The target was the 14 kDa phosphohistidine phosphatase.

Target sequence: MAEAGLQRIQVVDIDPDGVFKYVLIRVSLREGSDEYKDIVRGYSWAEYHADIYDKVAAEIEKDRVYDCECLGGGRINHSSGSKKIHIYGYSVVIHPC

Starting minibinder sequence: SSESVDIKIDKNGKVKIKSDNPELKKKLEEIVKIYSKDPKKAIKVLESDSKLSKALILIVFLPAKKKKGYELTITSLEPDQ

The two are predicted to dock like this:
Amino acid sequence: MAEAGLQRIQVVDIDPDGVFKYVLIRVSLREGSDEYKDIVRGYSWAEYHADIYDKVAAEIEKDRVYDCECLGGGRINHSSGSKKIHIYGYSVVIHPC
Amino acid sequence: SSESVDIKIDKNGKVKIKSDNPELKKKLEEIVKIYSKDPKKAIKVLESDSKLSKALILIVFLPAKKKKGYELTITSLEPDQ
Repeated sequence: MAEAGLQRIQVVDIDPDGVFKYVLIRVSLREGSDEYKDIVRGYSWAEYHADIYDKVAAEIEKDRVYDCECLGGGRINHSSGSKKIHIYGYSVVIHPC
Repeated sequence: SSESVDIKIDKNGKVKIKSDNPELKKKLEEIVKIYSKDPKKAIKVLESDSKLSKALILIVFLPAKKKKGYELTITSLEPDQ
């Protein structure tokens, strides 16, 4: 089923510790369904939100099953040791395409 | 007048919303209730209002992190400068 592929995409993948940028991505099926999944990706290596979005979207779209849309981004402060996530600086990203 | 919203989800999944805009606070509280019954409806309500669409990040984290003993805080839903 097409939905089975969406279920395998991680909902949240963020660095375990630090302050870093994140993006909110909507992953939808390219054909045959209105199904979608919203996911978060955040990494310290990124200088810009677009760096994260472009890399993640290219990886997800490479098999031509899914389409990605950037819904926004901001910053995360993540402490895995204390199990705390602070999300701030949210921005609605104008279409990266 | 203020667009600022603070949302805290404690380790037990309890959601607390703080805002200087009482109408925005009420709408977000209602959306959290809708989410428990119909998650896709909650997302559509959030998307219908530009002030609310910024809170989509809340919906993504609700099922993933609250059940693992995480404390989640979302502050300042204003655009990133």

Every structure and effect described here came from a computer prediction, not a measurement.

## Variant 1: Y70K

With Y70K applied to a binder loop, predicted binding was greatly reduced. In the starting design, which served as the first parent, Y70 hydrogen-bonded to the target's H78 and lay against its K83, K84 and I85. With lysine there, the binder could not be placed reliably. Losing the ring probably hurt, as may adding a positive charge beside target lysines.

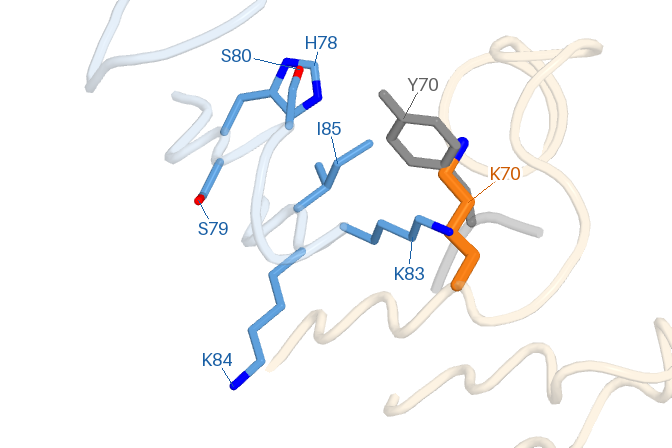
Y70K, with the old side chain in gray, the new one in orange, and target residues including H78, K83 and I85 in blue. Each close-up shows one of several predicted models, with close polar atoms joined by dashes; the description keeps to bonds found in a majority of the models.

## Variant 2: Y70F

When Y70F went into the binder, predicted affinity held about level, and the parent stayed. Phenylalanine gave up the hydrogen bond to target H78 and the contact with K84, but still rested on K83 and I85. The hydroxyl therefore seemed dispensable as long as the ring remained.

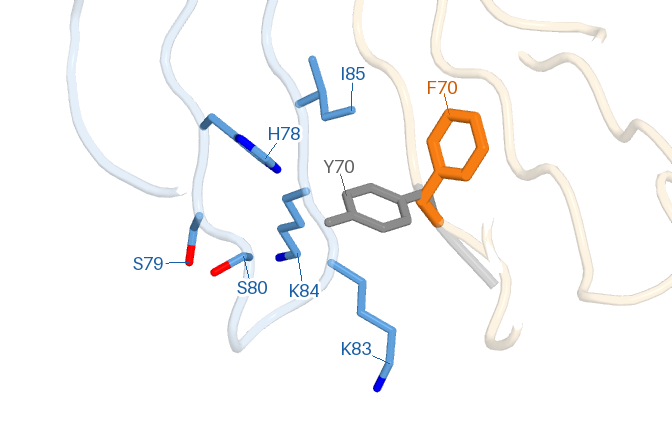
Y70F beside target residues H78, K83, K84 and I85.

## Variant 3: F61Y

Relative to the parent, F61Y made the modeled interaction weaker. F61, on the binder's third helix, had nestled among the target's V12, V40, I85 and I87. Tyrosine found no lasting contact, the binder shifted, and its E47 lost a salt bridge to target R26. This greasy patch probably had little to offer a polar hydroxyl.

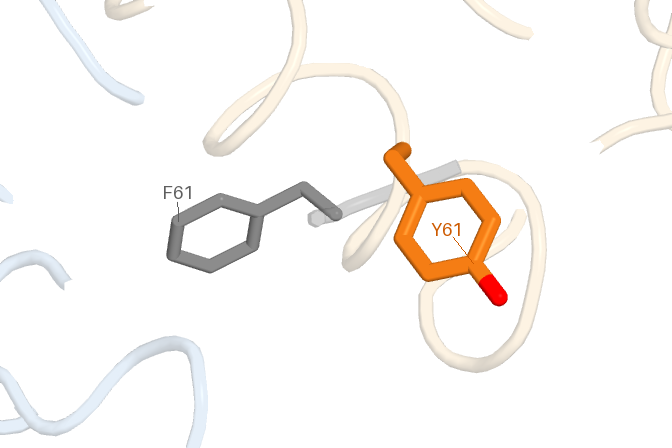
F61Y, with the old binder laid onto the new pose and no target residue near enough to draw.

## Variant 4: K54F

The modeled complex suggested that K54F tightened binding, and this variant became the parent. Both side chains reached from the third helix to target Y90, but a ring plausibly made a better partner for tyrosine than a flexible, charged chain. Elsewhere, binder L56 met target L24 and binder F61 met target I14, while binder L72 left target I87.

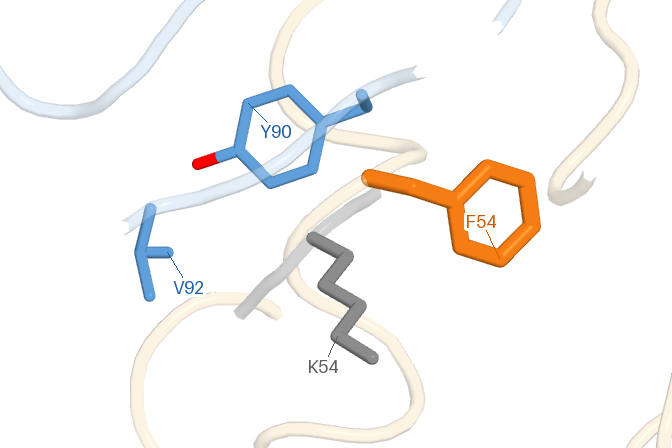
K54F near the target's Y90 and V92.

## Variant 5: I57L

I57L appeared to impair predicted binding and was not kept. From the third helix, I57 had touched the target's Y22, V40 and I87. Leucine retained only I87, and binder F61 also lost target V40. The two side chains are similarly hydrophobic but branch differently, so shape was the likely problem in this parent.

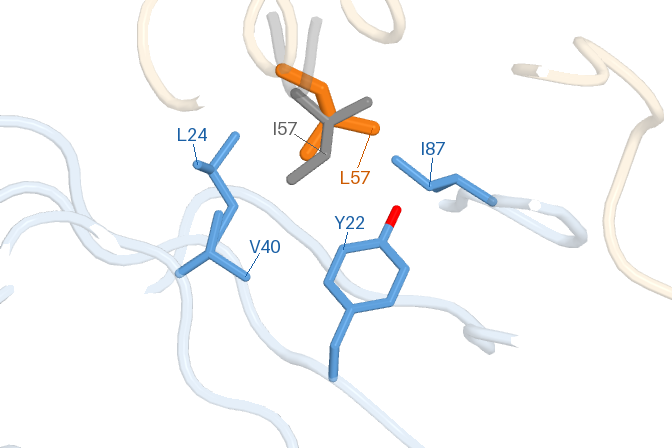
I57L among target residues Y22, L24, V40 and I87.

## Variant 6: L72Q

L72Q was tried, and binding dropped sharply, per the model. L72 sat on the binder's third strand, which paired with a target strand through backbone hydrogen bonds, and its side chain leaned on target I85. Glutamine only grazed that residue, and binder F61 lost target I14 and V40. A polar amide seemed poorly suited to this hydrophobic seam.

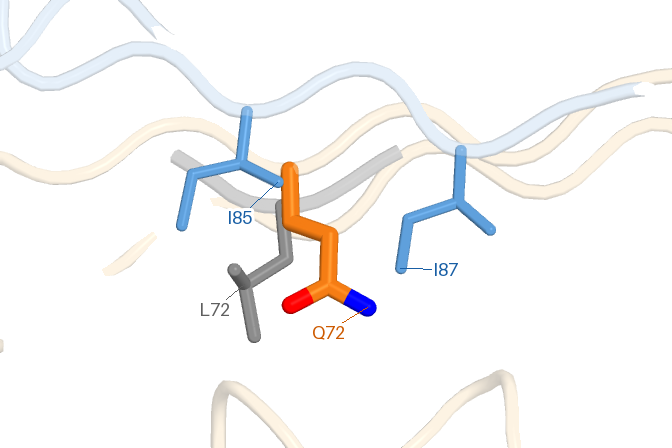
L72Q next to the target's I85 and I87.

## Variant 7: K40F

With K40F applied to the second helix, predicted binding was reduced. K40 had formed a salt bridge with target E35 in the starting design, but in this parent it merely brushed target Y36, as did phenylalanine. The contacts did not explain the loss.

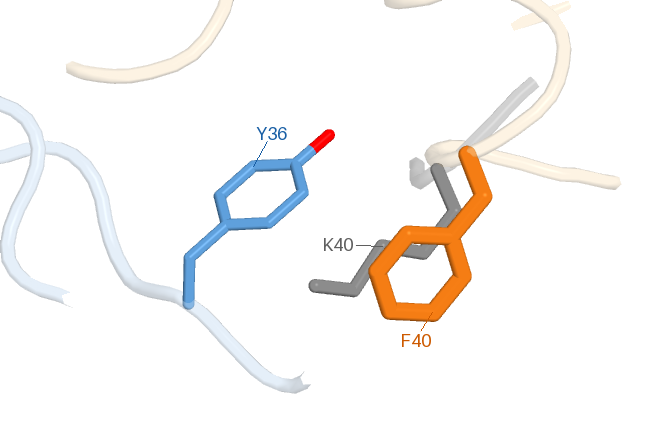
K40F with target residue Y36.

## Variant 8: S53M

Putting S53M into the third helix left computed affinity about where it was. Serine had skimmed the target's Y90 and V92, whereas the longer methionine settled against Y90. That closer contact brought no clear benefit, and the mutation was not carried forward.

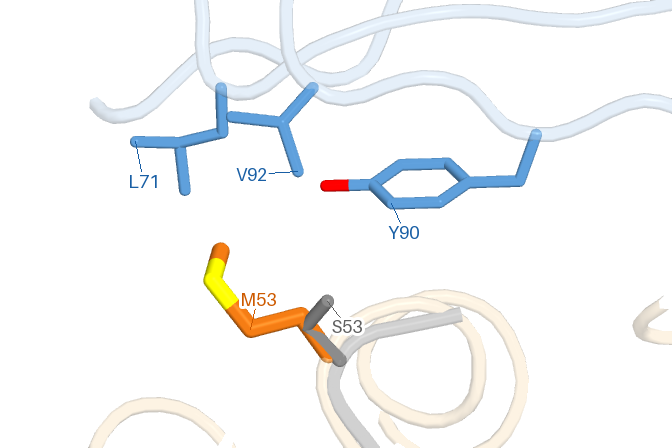
S53M near target residues L71, Y90 and V92.

## Variant 9: Y70S

Compared with the parent, Y70S made the predicted interaction much weaker. Serine kept none of tyrosine's hold on the target's H78, K83, K84 and I85. The binder moved, and its third helix lost contacts with target Y22, L24 and D38. Alongside the lysine and phenylalanine variants, this pointed to the aromatic ring as the loop's anchor.

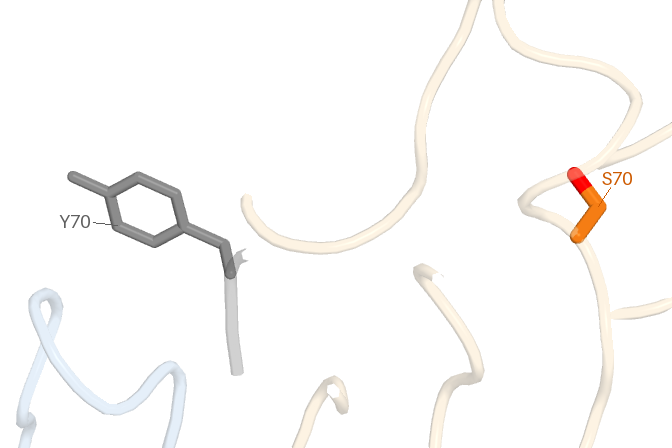
Y70S, with the old binder overlaid on the new pose and no target residue within drawing range.

## Variant 10: E47D

The modeled complex suggested that E47D loosened binding severely. E47 had stretched from the second helix to form a salt bridge with target R26. Aspartate, one carbon shorter, instead lay against target Y36 and close to the negatively charged D38. The pose shifted, and binder I57 lost target Y22 and I87. Keeping the charge was apparently not enough without the reach.

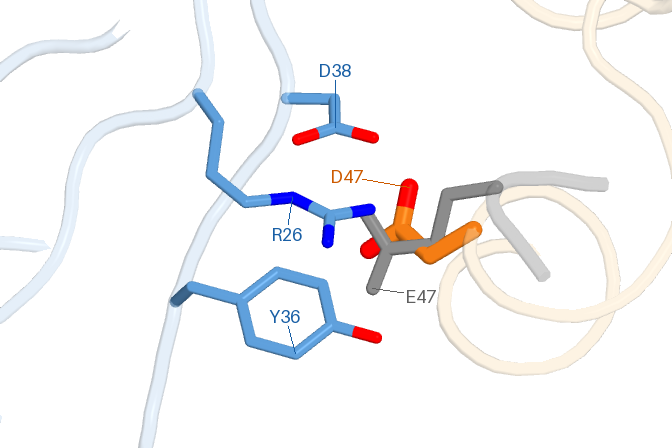
E47D with target R26, Y36 and D38, and the old binder laid onto the new pose.

## Variant 11: I57Y

I57Y appeared to impair modeled binding badly. Tyrosine traded isoleucine's contacts with target Y22, V40 and I87 for L24. Farther along the helix, binder V60 lost target D38 and binder F61 lost target V40. The ring was probably too bulky for this site and unsettled its neighbors.

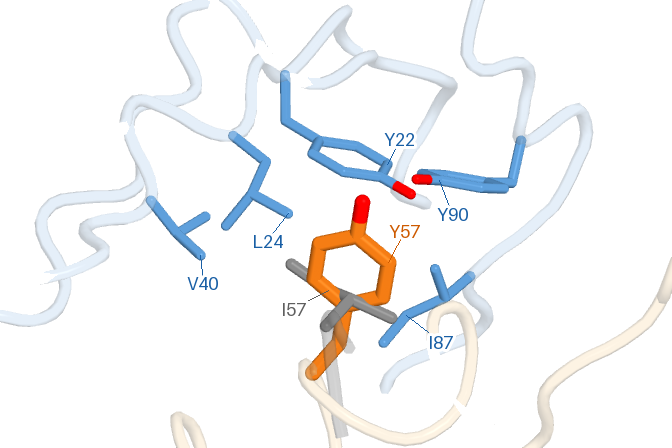
I57Y amid the target's Y22, L24, V40, I87 and Y90.

## Variant 12: K65Y

K65Y was tried, and binding rose, per the model, so it joined K54F in the parent. Lysine had made no consistent target contact from this spot on the third helix. Tyrosine reached the target's V12 and I85, plausibly extending the hydrophobic cluster around binder F61. Binder I57 also changed partners, gaining target L24 and Y90 and leaving V40.

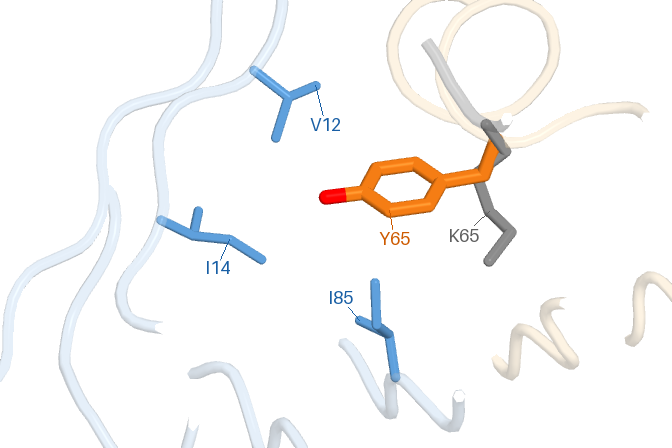
K65Y beside target residues V12, I14 and I85.

## Variant 13: L77E

With L77E applied, predicted binding was roughly maintained, and the parent stayed. In the loop after the third strand, leucine had only grazed target G89, and glutamate was similarly loose against Y88 and G89. Binder D80 lost its salt bridge to target R75 at little apparent cost, suggesting that neither binder position contributed much.

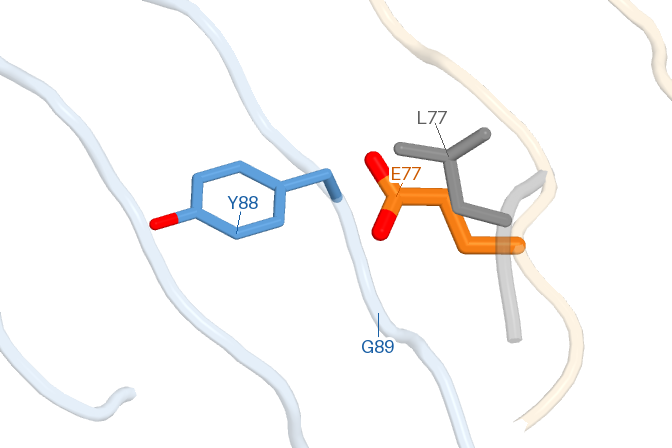
L77E near the target's Y88 and G89.

## Variant 14: L72F

When L72F went into the third strand, predicted affinity fell. Phenylalanine still pressed on target I85, while contacts elsewhere were reshuffled: binder I57, for example, exchanged target Y90 for V40. No clear cause stood out, but together with L72Q, the result hinted that both leucine's size and its nonpolar character mattered.

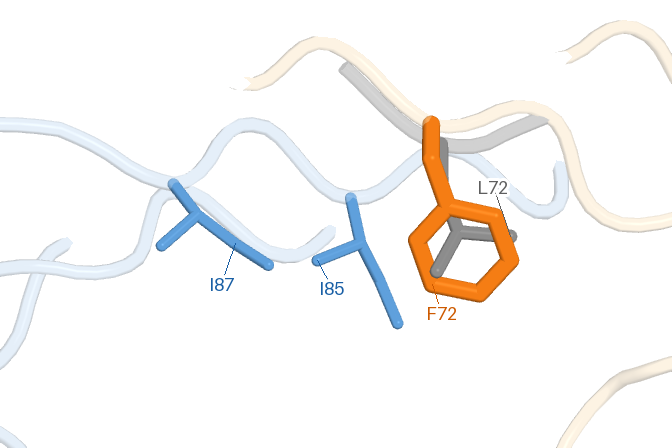
L72F alongside target residues I85 and I87.

## Variant 15: I57L

Relative to the parent, which now carried K65Y, I57L made the modeled interaction stronger and was kept. Leucine touched the same target residues as isoleucine: Y22, L24, I87 and Y90. Farther away, binder T75 and P79 gained target Y88 and binder E78 gained target G89, while binder D80 let go of target G74 and R75.

The same mutation had weakened predicted binding in variant 5, and the two parents differed only by K65Y. That tyrosine may have seated the helix in a way that suited leucine, though the contacts at position 57 did not themselves explain the gain.

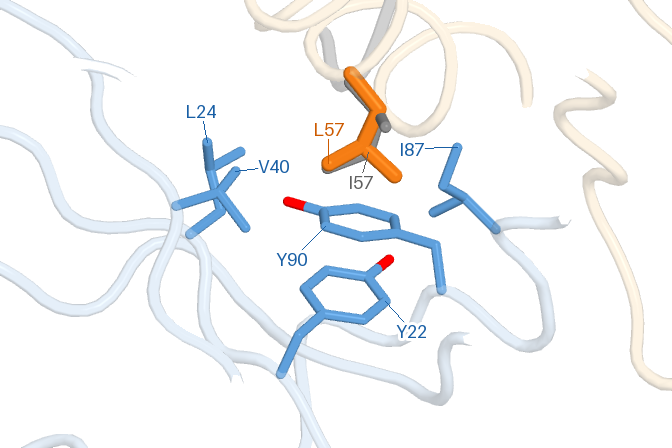
I57L with the target's Y22, L24, V40, I87 and Y90.

## Variant 16: F61K

The modeled complex suggested that F61K greatly loosened binding. Lysine left the patch formed by target V12, V40, I85 and I87 and touched V11 instead. The binder shifted, and its L57 lost target Y90. Burying a charge among nonpolar side chains is costly, which probably explained the move and echoed the result with F61Y.

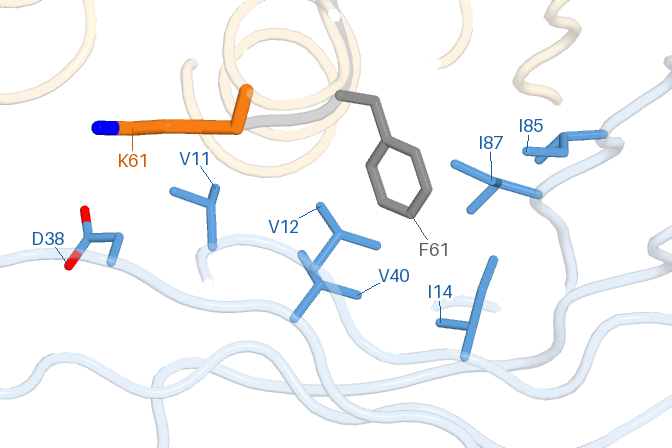
F61K with target residues including V11, V12, V40, I85 and I87, and the old binder laid onto the new pose.

## What this target wants

The best design carried K54F, I57L and K65Y. Its predicted binding was far better than that of the starting design, and its interface was modeled with confidence.

Final sequence: SSESVDIKIDKNGKVKIKSDNPELKKKLEEIVKIYSKDPKKAIKVLESDSKLSFALLLIVFLPAYKKKGYELTITSLEPDQ

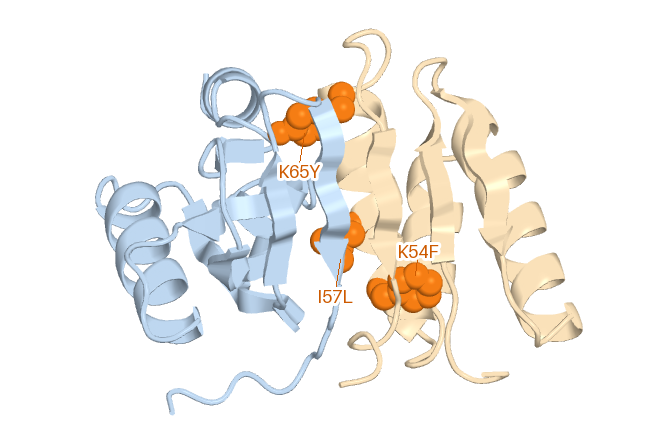
The whole final complex, with the target in pale blue, the binder in pale orange, and side chains that differ from the start as orange spheres.

The predictions favored a binder that laid a hydrophobic helix across the target's strands and paired its own strand, through E71, T73 and T75, with the backbone of target K83, I85 and I87. On the helix, they favored phenylalanine at 61 against target V12, V40, I85 and I87, with further rings at 54 against target Y90 and at 65 against target V12 and I85. Position 57 did best with a branched aliphatic side chain: isoleucine before Y65 was present, and leucine afterward.

Beyond that helix, the models preferred an aromatic ring at binder position 70, leucine at 72, and glutamate at 47, long enough to reach target R26. Binder positions 53 and 77 tolerated the mutations tried. The changes to avoid, by these predictions, were polar or charged groups at 61 or 72, rings at 40, 57 or 72, a shorter acid at 47, and loss of the ring at 70.